# A minibinder against a Microvirus nonstructural protein

Target, a nonstructural protein from Microvirus: MENNKNENKNRANITEMYAIYDKKSDSFGFPFPSDSKGTAVRQVAIDTEDPKNPLNKFAEDFDLYLISEYDKKTGTLAHYERPVFVMGLLDIVNKK

Starting binder, 93 residues: SLRKELKREAIKALKKVAKEQKNDGEFPYNAKLIDNPKRISIAELKHRGKTYYMVLIYLKDGTLLTFYINAKTKKVVIMMVFRDGKRRVKDFN

Co-folded model of the target and the binder:
């Protein structure tokens, strides 16, 4: 009988953290939370539709990454060893 | 406590911007929602060599407020509002 309670972390308390990478400045912006990859992509897609948003004017310069996980129960913010590429903002705009 | 101080600084920053926009801009203040949030989460973040506190305030109307507070100065450097599927960003420079 296997009982792996310590391996079965409560993923329901995990919030994924995404950040937009600026290829021109070689830097990430401040991360933002999202419930899923699909939700993060949609939020960014809506941002790029706003003509006042710099991401709209220069979409080709930006990529979306998943960079860390926030555990709402423990307050722990844990970064992945490498940012996980999600989608280029130009591709996000073009898929609309 | 630190948690209370960070909440206060985040709310103060939101109130300031909302007043400047006469509560008719992208960062509105609603006392009922702010005083009774669904959840407030705080975490420490290292970003570009500096330490910040990330404050997440989940409102009951589905709005999410995100604040980054410089750990040294205790000043909010950036605020984000996620509402109606849109993300709006205020950089306080």
């Amino acid at each position: 009988m296997e009982n792996n309670k310590n391996e079965n972390k409560n993923r329901a308390n995990i919030t994924e953290m995404y950040a937009i990478y600026d290829k021109k400045s070689d830097s990430f912006g401040f991360p933002f939370p999202s419930d899923s990859k699909g939700t993060a992509v949609r939020q960014v897609a809506i941002d790029t539709e706003d003509p006042k948003n710099p991401l709209n004017k220069f979409a080709e310069d930006f990529d979306l990454y998943l960079i860390s996980e926030y555990d709402k129960k423990t307050g722990t913010l844990a970064h992945y060893e490498r940012p996980v590429f999600v989608m280029g903002l130009l591709d996000i705009v073009n898929k609309k | 406590s630190l948690r209370k101080e960070l909440k206060r600084e985040a709310i103060k920053a939101l109130k300031k911007v909302a007043k400047e926009q006469k509560n008719d801009g992208e960062f509105p203040y609603n006392a009922k929602l702010i005083d009774n949030p669904k959840r407030i989460s705080i975490a420490e973040l290292k970003h570009r060599g500096k330490t910040y506190y990330m404050v997440l305030i989940y409102l009951k109307d589905g709005t999410l407020l995100t604040f980054y507070i410089n750990a040294k100065t205790k000043k909010v450097v950036i605020m984000m509002v996620f509402r109606d599927g849109k993300r709006r960003v205020k950089d306080f420079n």

The site centred on a target loop running from Gly29 through Phe30, Pro31 and Phe32 to Pro33. Around it lay strand residues, including Met17, Ser27, Phe28, Tyr70 and Leu77, and a helix bearing Gln43, Ile46 and Asp47. The binder met this surface with side chains from five strands and a loop. All structures and outcomes described here were computed, and none was measured.

## Around the target's Phe32 and Pro33

The first step changed the binder's methionine 80 to valine, replacing a fourth-strand side chain that rested against the target's Phe32. Predicted affinity fell, and the starting design remained the running best. The variant could not be placed on the target with confidence, but a short, branched valine probably lacked the reach of methionine.

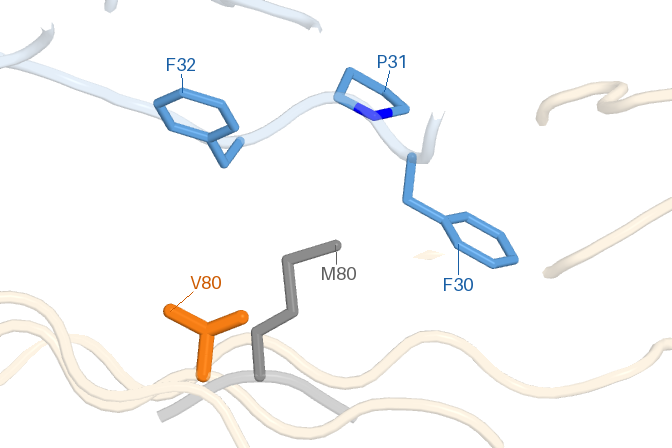
Methionine 80 to valine near the target's Phe30, Pro31 and Phe32, with the old side chain gray, the new one orange and target residues blue. The close-ups each come from a single predicted structure, whose polar contacts are dashed; the text goes by what most predictions agree on, which may be fewer bonds.

On the binder's third strand, threonine 66 only grazed the target's Pro33. Its mutation to valine brought a large predicted gain and was carried forward in the running best. Val66 sat against the proline ring. Swapping a hydroxyl for a methyl may have suited this nonpolar spot or steadied the strand, though so small a contact did not by itself explain the size of the gain.

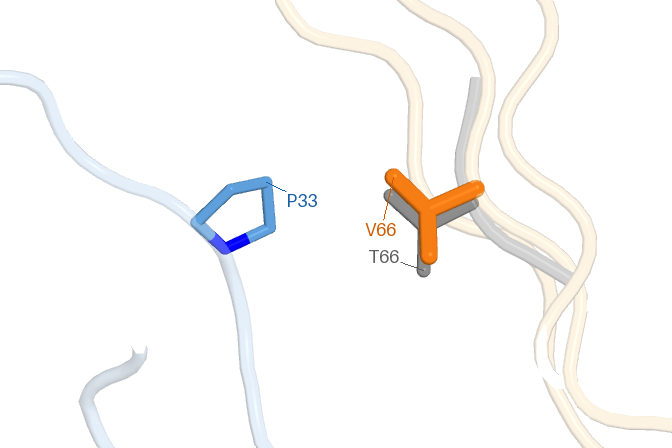
Threonine 66 to valine beside the target's Pro33.

Next came methionine 80 to tryptophan, at a binder position that now touched both Phe30 and Phe32 of the target. The predicted loss was large, and no reliable arrangement of the complex emerged. With both a smaller and a bulkier replacement faring worse, the space beside these rings seemed to call for a long, slim, flexible side chain.

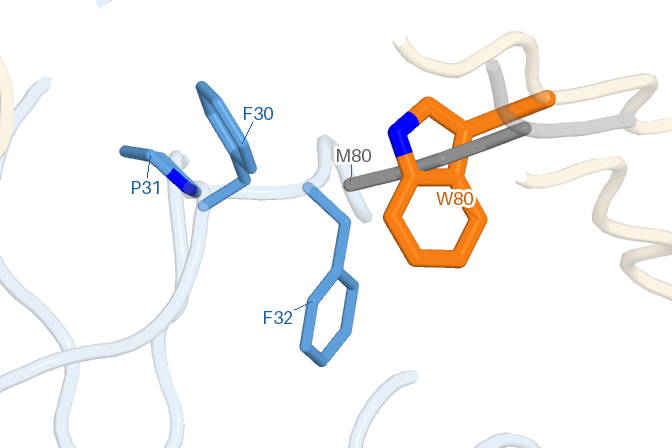
Methionine 80 to tryptophan near the target's Phe30, Pro31 and Phe32.

## The binder's first and second strands

The binder's Met54 lay among the target's Met17, Tyr70 and Leu77. Changing methionine 54 to glutamate was predicted to be strongly deleterious. The variant's position on the target was uncertain, but a likely cause was the cost of stripping water from a carboxylate in a largely hydrophobic patch.

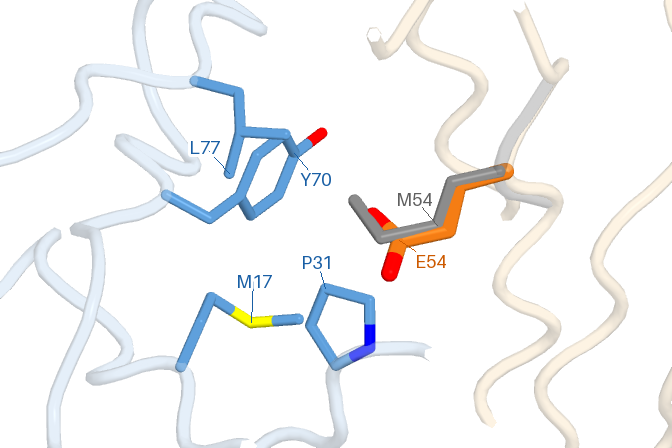
Methionine 54 to glutamate, laid onto the earlier design's pose, with the target's Met17, Pro31, Tyr70 and Leu77.

The following step was histidine 47 to asparagine. This binder histidine hydrogen-bonded to the target's Phe28 backbone and leaned against Gly29 and Phe30. Predicted affinity fell. Asn47 bonded to the backbone of both Phe28 and Gly29 and still touched Phe30, while the binder's Arg48 gained contact with the target's Ser27 and its Leu45 lost contact with Pro31. Perhaps the ring's flat surface was worth more than added hydrogen bonding.

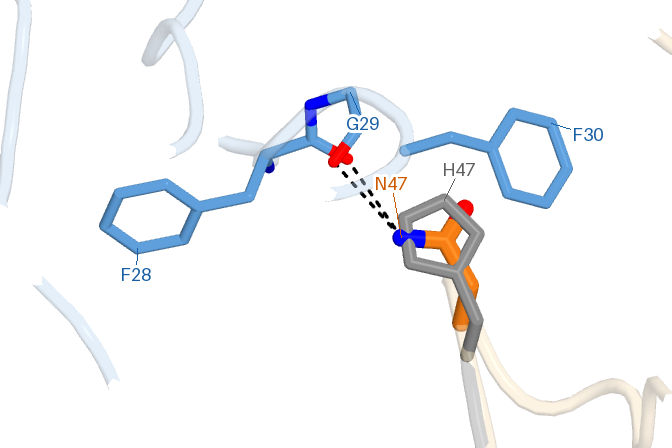
Histidine 47 to asparagine beside the target's Phe28, Gly29 and Phe30.

Mutating glutamate 44 to aspartate shortened a binder side chain that just brushed the target's Leu77. This was predicted to be neutral, and the running best kept its glutamate. Asp44 was equally peripheral, which probably explained the tolerance. Elsewhere, the binder's Leu45 picked up the target's Phe30, and its Arg87 let go of Gln43.

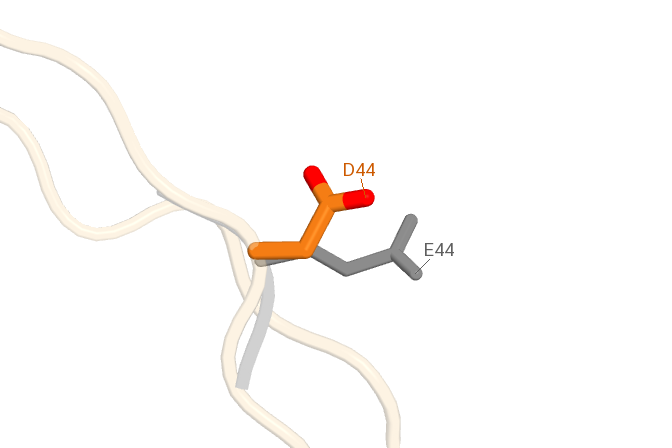
Glutamate 44 to aspartate, with no target residue near enough to be drawn.

## The target's helix and central loop

On the binder's fifth strand, Arg87 formed a salt bridge with the target's Asp47 and lay against Phe32 and Gln43. With arginine 87 to asparagine, predicted affinity fell steeply, and the modelled complex became unreliable. Asparagine, short and uncharged, could presumably neither pair with the acid in the same way nor cover the neighbouring ring.

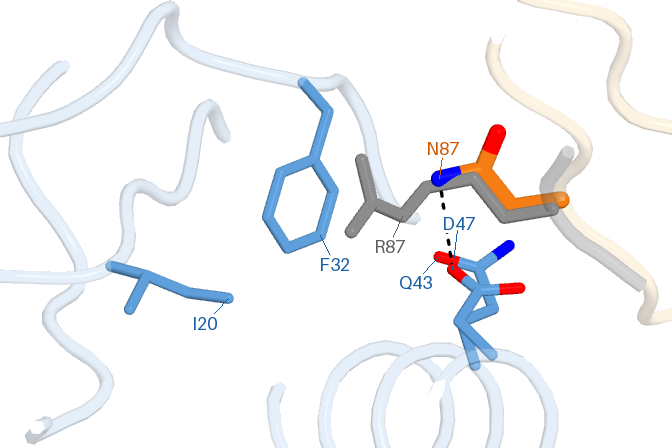
Arginine 87 to asparagine near the target's Ile20, Phe32, Gln43 and Asp47.

Another step took the binder's valine 66 to serine, altering the side chain that met the target's Pro33. Predicted affinity hardly moved, and valine stayed. Ser66 made no lasting contact with the target, and the binder's His47 lost its bond to the Phe28 backbone. Since serine did about as well as valine, touching Pro33 was unlikely to explain valine's advantage over threonine. Threonine may have fitted poorly for a reason the contacts did not reveal.

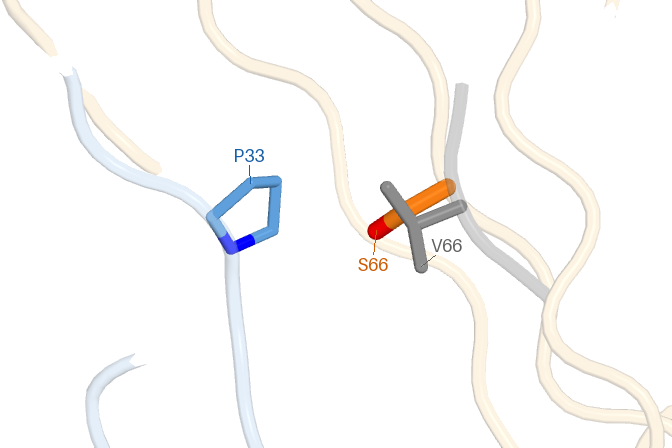
Valine 66 to serine beside the target's Pro33.

The binder's Tyr68 lay against the target's Phe30 and Pro31 and hydrogen-bonded to the Pro31 backbone. The mutation of tyrosine 68 to proline gave a large predicted loss, leaving the binding geometry in doubt. Proline offered neither the aromatic ring nor the hydroxyl, and its missing backbone NH may also have disturbed the third strand.

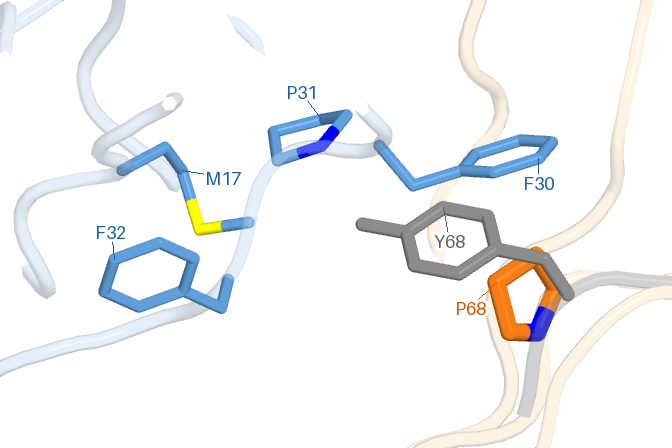
Tyrosine 68 to proline near the target's Met17, Phe30, Pro31 and Phe32.

Isoleucine 78 to threonine put a polar group at a binder position touching the target's Phe30. The result was predicted to be neutral, so the running best stood. Thr78 still met the ring, suggesting that this contact did not need a fully hydrophobic side chain.

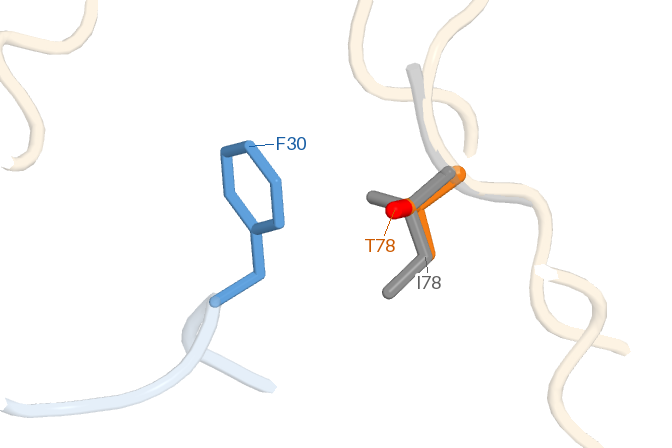
Isoleucine 78 to threonine beside the target's Phe30.

Tyrosine 68 to leucine again replaced the binder residue that engaged the target's Phe30 and Pro31. Predicted affinity fell sharply, and there was no trustworthy placement to inspect. Leucine is hydrophobic and fits readily into a strand, so the loss pointed to the missing ring, the missing hydrogen bond, or both.

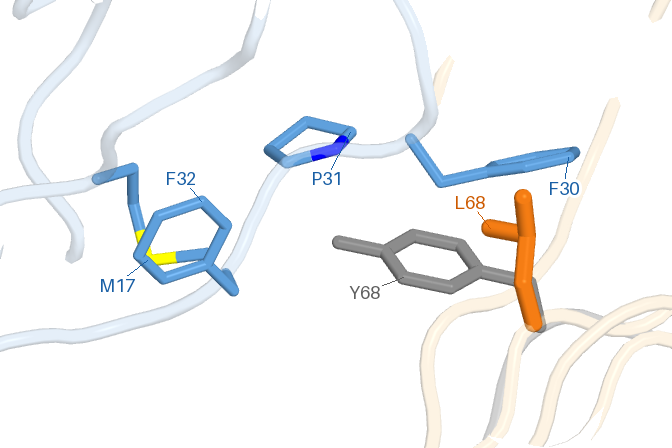
Tyrosine 68 to leucine, laid onto the earlier design's pose, with the target's Met17, Phe30, Pro31 and Phe32.

## Between the target's Pro33 and Tyr70

The binder's Leu56 had touched the target's Tyr70 in the starting design but had no consistent partner in the running best. Changing leucine 56 to methionine was predicted to be beneficial, and it joined Val66 in a new running best. Met56 reached both Pro33 and Tyr70, although the binder's Arg87 lost contact with the target's Gln43. The longer, unbranched chain probably spanned a gap that leucine could not.

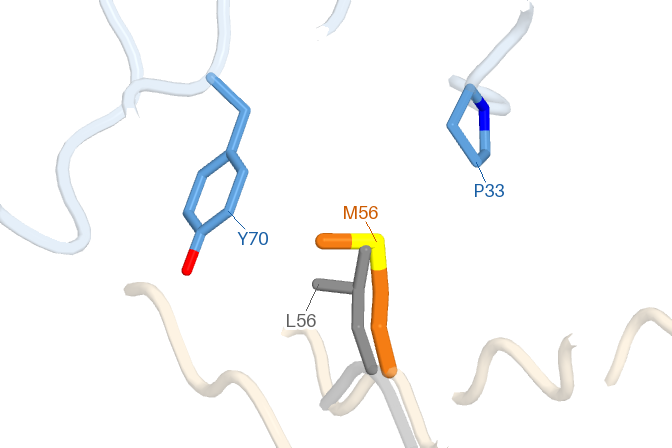
Leucine 56 to methionine between the target's Pro33 and Tyr70.

## The target's Ser27 to Pro31 stretch

In this background, the binder's Tyr68 still touched the target's Phe30 and Pro31 and bonded to the latter's backbone. Tyrosine 68 to valine produced a large predicted loss. Val68 kept only Phe30, and the interface shifted. The binder's Ile42 gained a backbone hydrogen bond to the target's Tyr70, and its Met56 reached Met17. Meanwhile its Ala43 and Leu45 left the target's Leu77, and its Arg48 lost the bond to Phe28. Taken with proline and leucine, this suggested that tyrosine's ring and hydroxyl helped hold the binder in register.

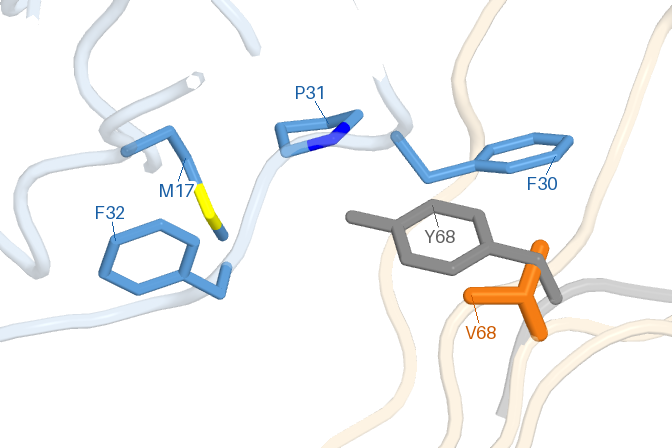
Tyrosine 68 to valine near the target's Met17, Phe30, Pro31 and Phe32.

From a binder loop, Arg48 hydrogen-bonded to the target's Ser27 and to the backbone of Phe28. Mutating arginine 48 to phenylalanine was predicted to be strongly deleterious. Phe48 lay against the same residues without bonding to them. This edge of the site apparently needed a hydrogen-bond donor more than a hydrophobic cover.

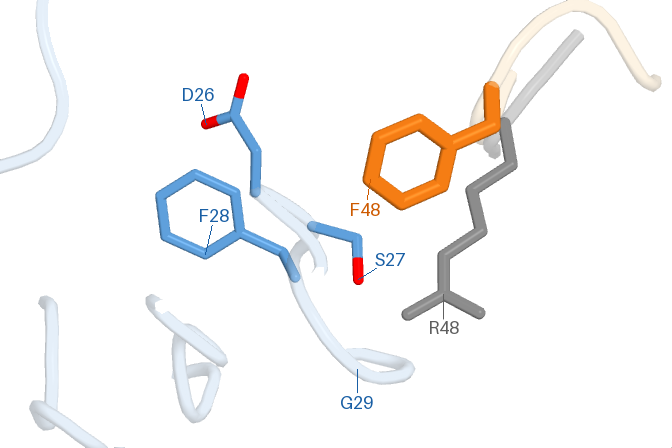
Arginine 48 to phenylalanine near the target's Asp26, Ser27, Phe28 and Gly29.

The binder's isoleucine 78, still beside the target's Phe30, was then changed to histidine. Predicted affinity was essentially unchanged, and isoleucine was retained. His78 kept the Phe30 contact, while the binder's Arg87 traded the target's Phe32 for Gln43 and its Met54 lost Tyr70. As with threonine, the position seemed undemanding about shape and polarity.

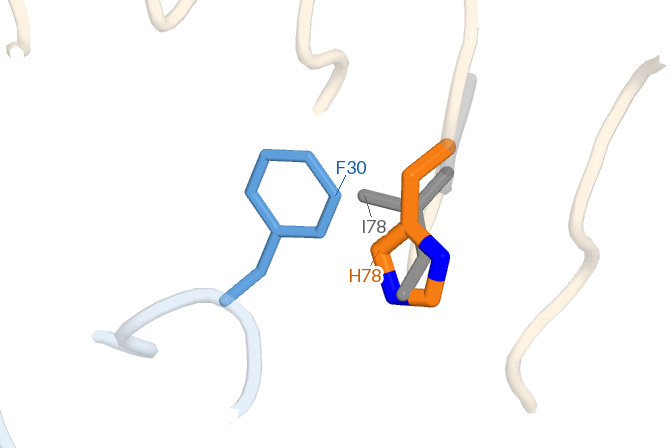
Isoleucine 78 to histidine beside the target's Phe30.

## The target's Tyr70 and Lys72

On the binder's first strand, Ser41 rested against the target's Tyr70. With serine 41 to aspartate, predicted affinity rose substantially, and the variant became the running best. Asp41 kept the contact and added a hydrogen bond to Tyr70, while the binder's Arg39 gained one to the backbone of the target's Lys72. The carboxylate probably supplied a better-placed acceptor than serine did, and it may have helped orient Arg39.

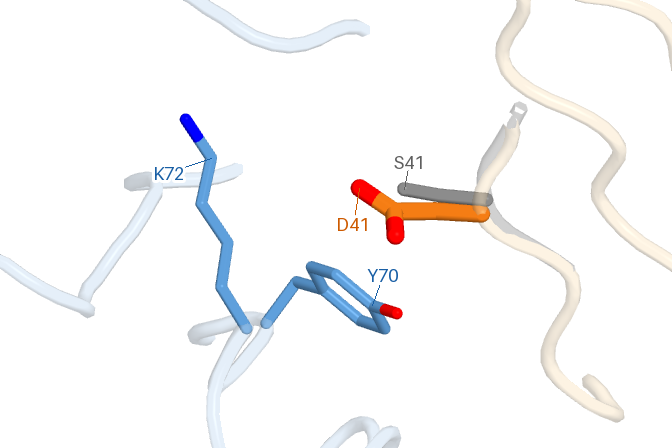
Serine 41 to aspartate near the target's Tyr70 and Lys72.

## The interface as a whole

The best design overall carried threonine 66 to valine, leucine 56 to methionine and serine 41 to aspartate. Its interface was modelled with confidence, and its predicted gain over the start was large.

Final binder: SLRKELKREAIKALKKVAKEQKNDGEFPYNAKLIDNPKRIDIAELKHRGKTYYMVMIYLKDGTLLVFYINAKTKKVVIMMVFRDGKRRVKDFN

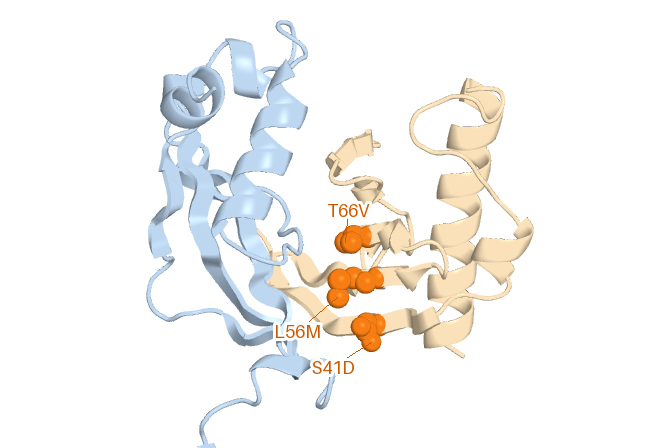
The whole final complex, with the target pale blue, the binder pale orange and the side chains that differ from the start as orange spheres.

The predictions favored a close-fitting, largely nonpolar centre. Over the target's Phe30 to Pro33 loop, they called for tyrosine at binder position 68, supplying both a ring and a hydrogen bond, and a flexible methionine at 80. Toward the target's Tyr70, they favored methionine at binder positions 54 and 56. Valine or serine served at 66, while 44 and 78 tolerated the replacements tried.

Around that centre, the predictions favored polar side chains with specific partners: the binder's Asp41 for the target's Tyr70, its His47 and Arg48 for the Ser27 to Phe30 stretch, and its Arg87 for Asp47. They argued against an acid at binder position 54, threonine at 66, a small aliphatic residue at 68, a short or bulky side chain at 80, asparagine at 47, and giving up either arginine's polar contacts.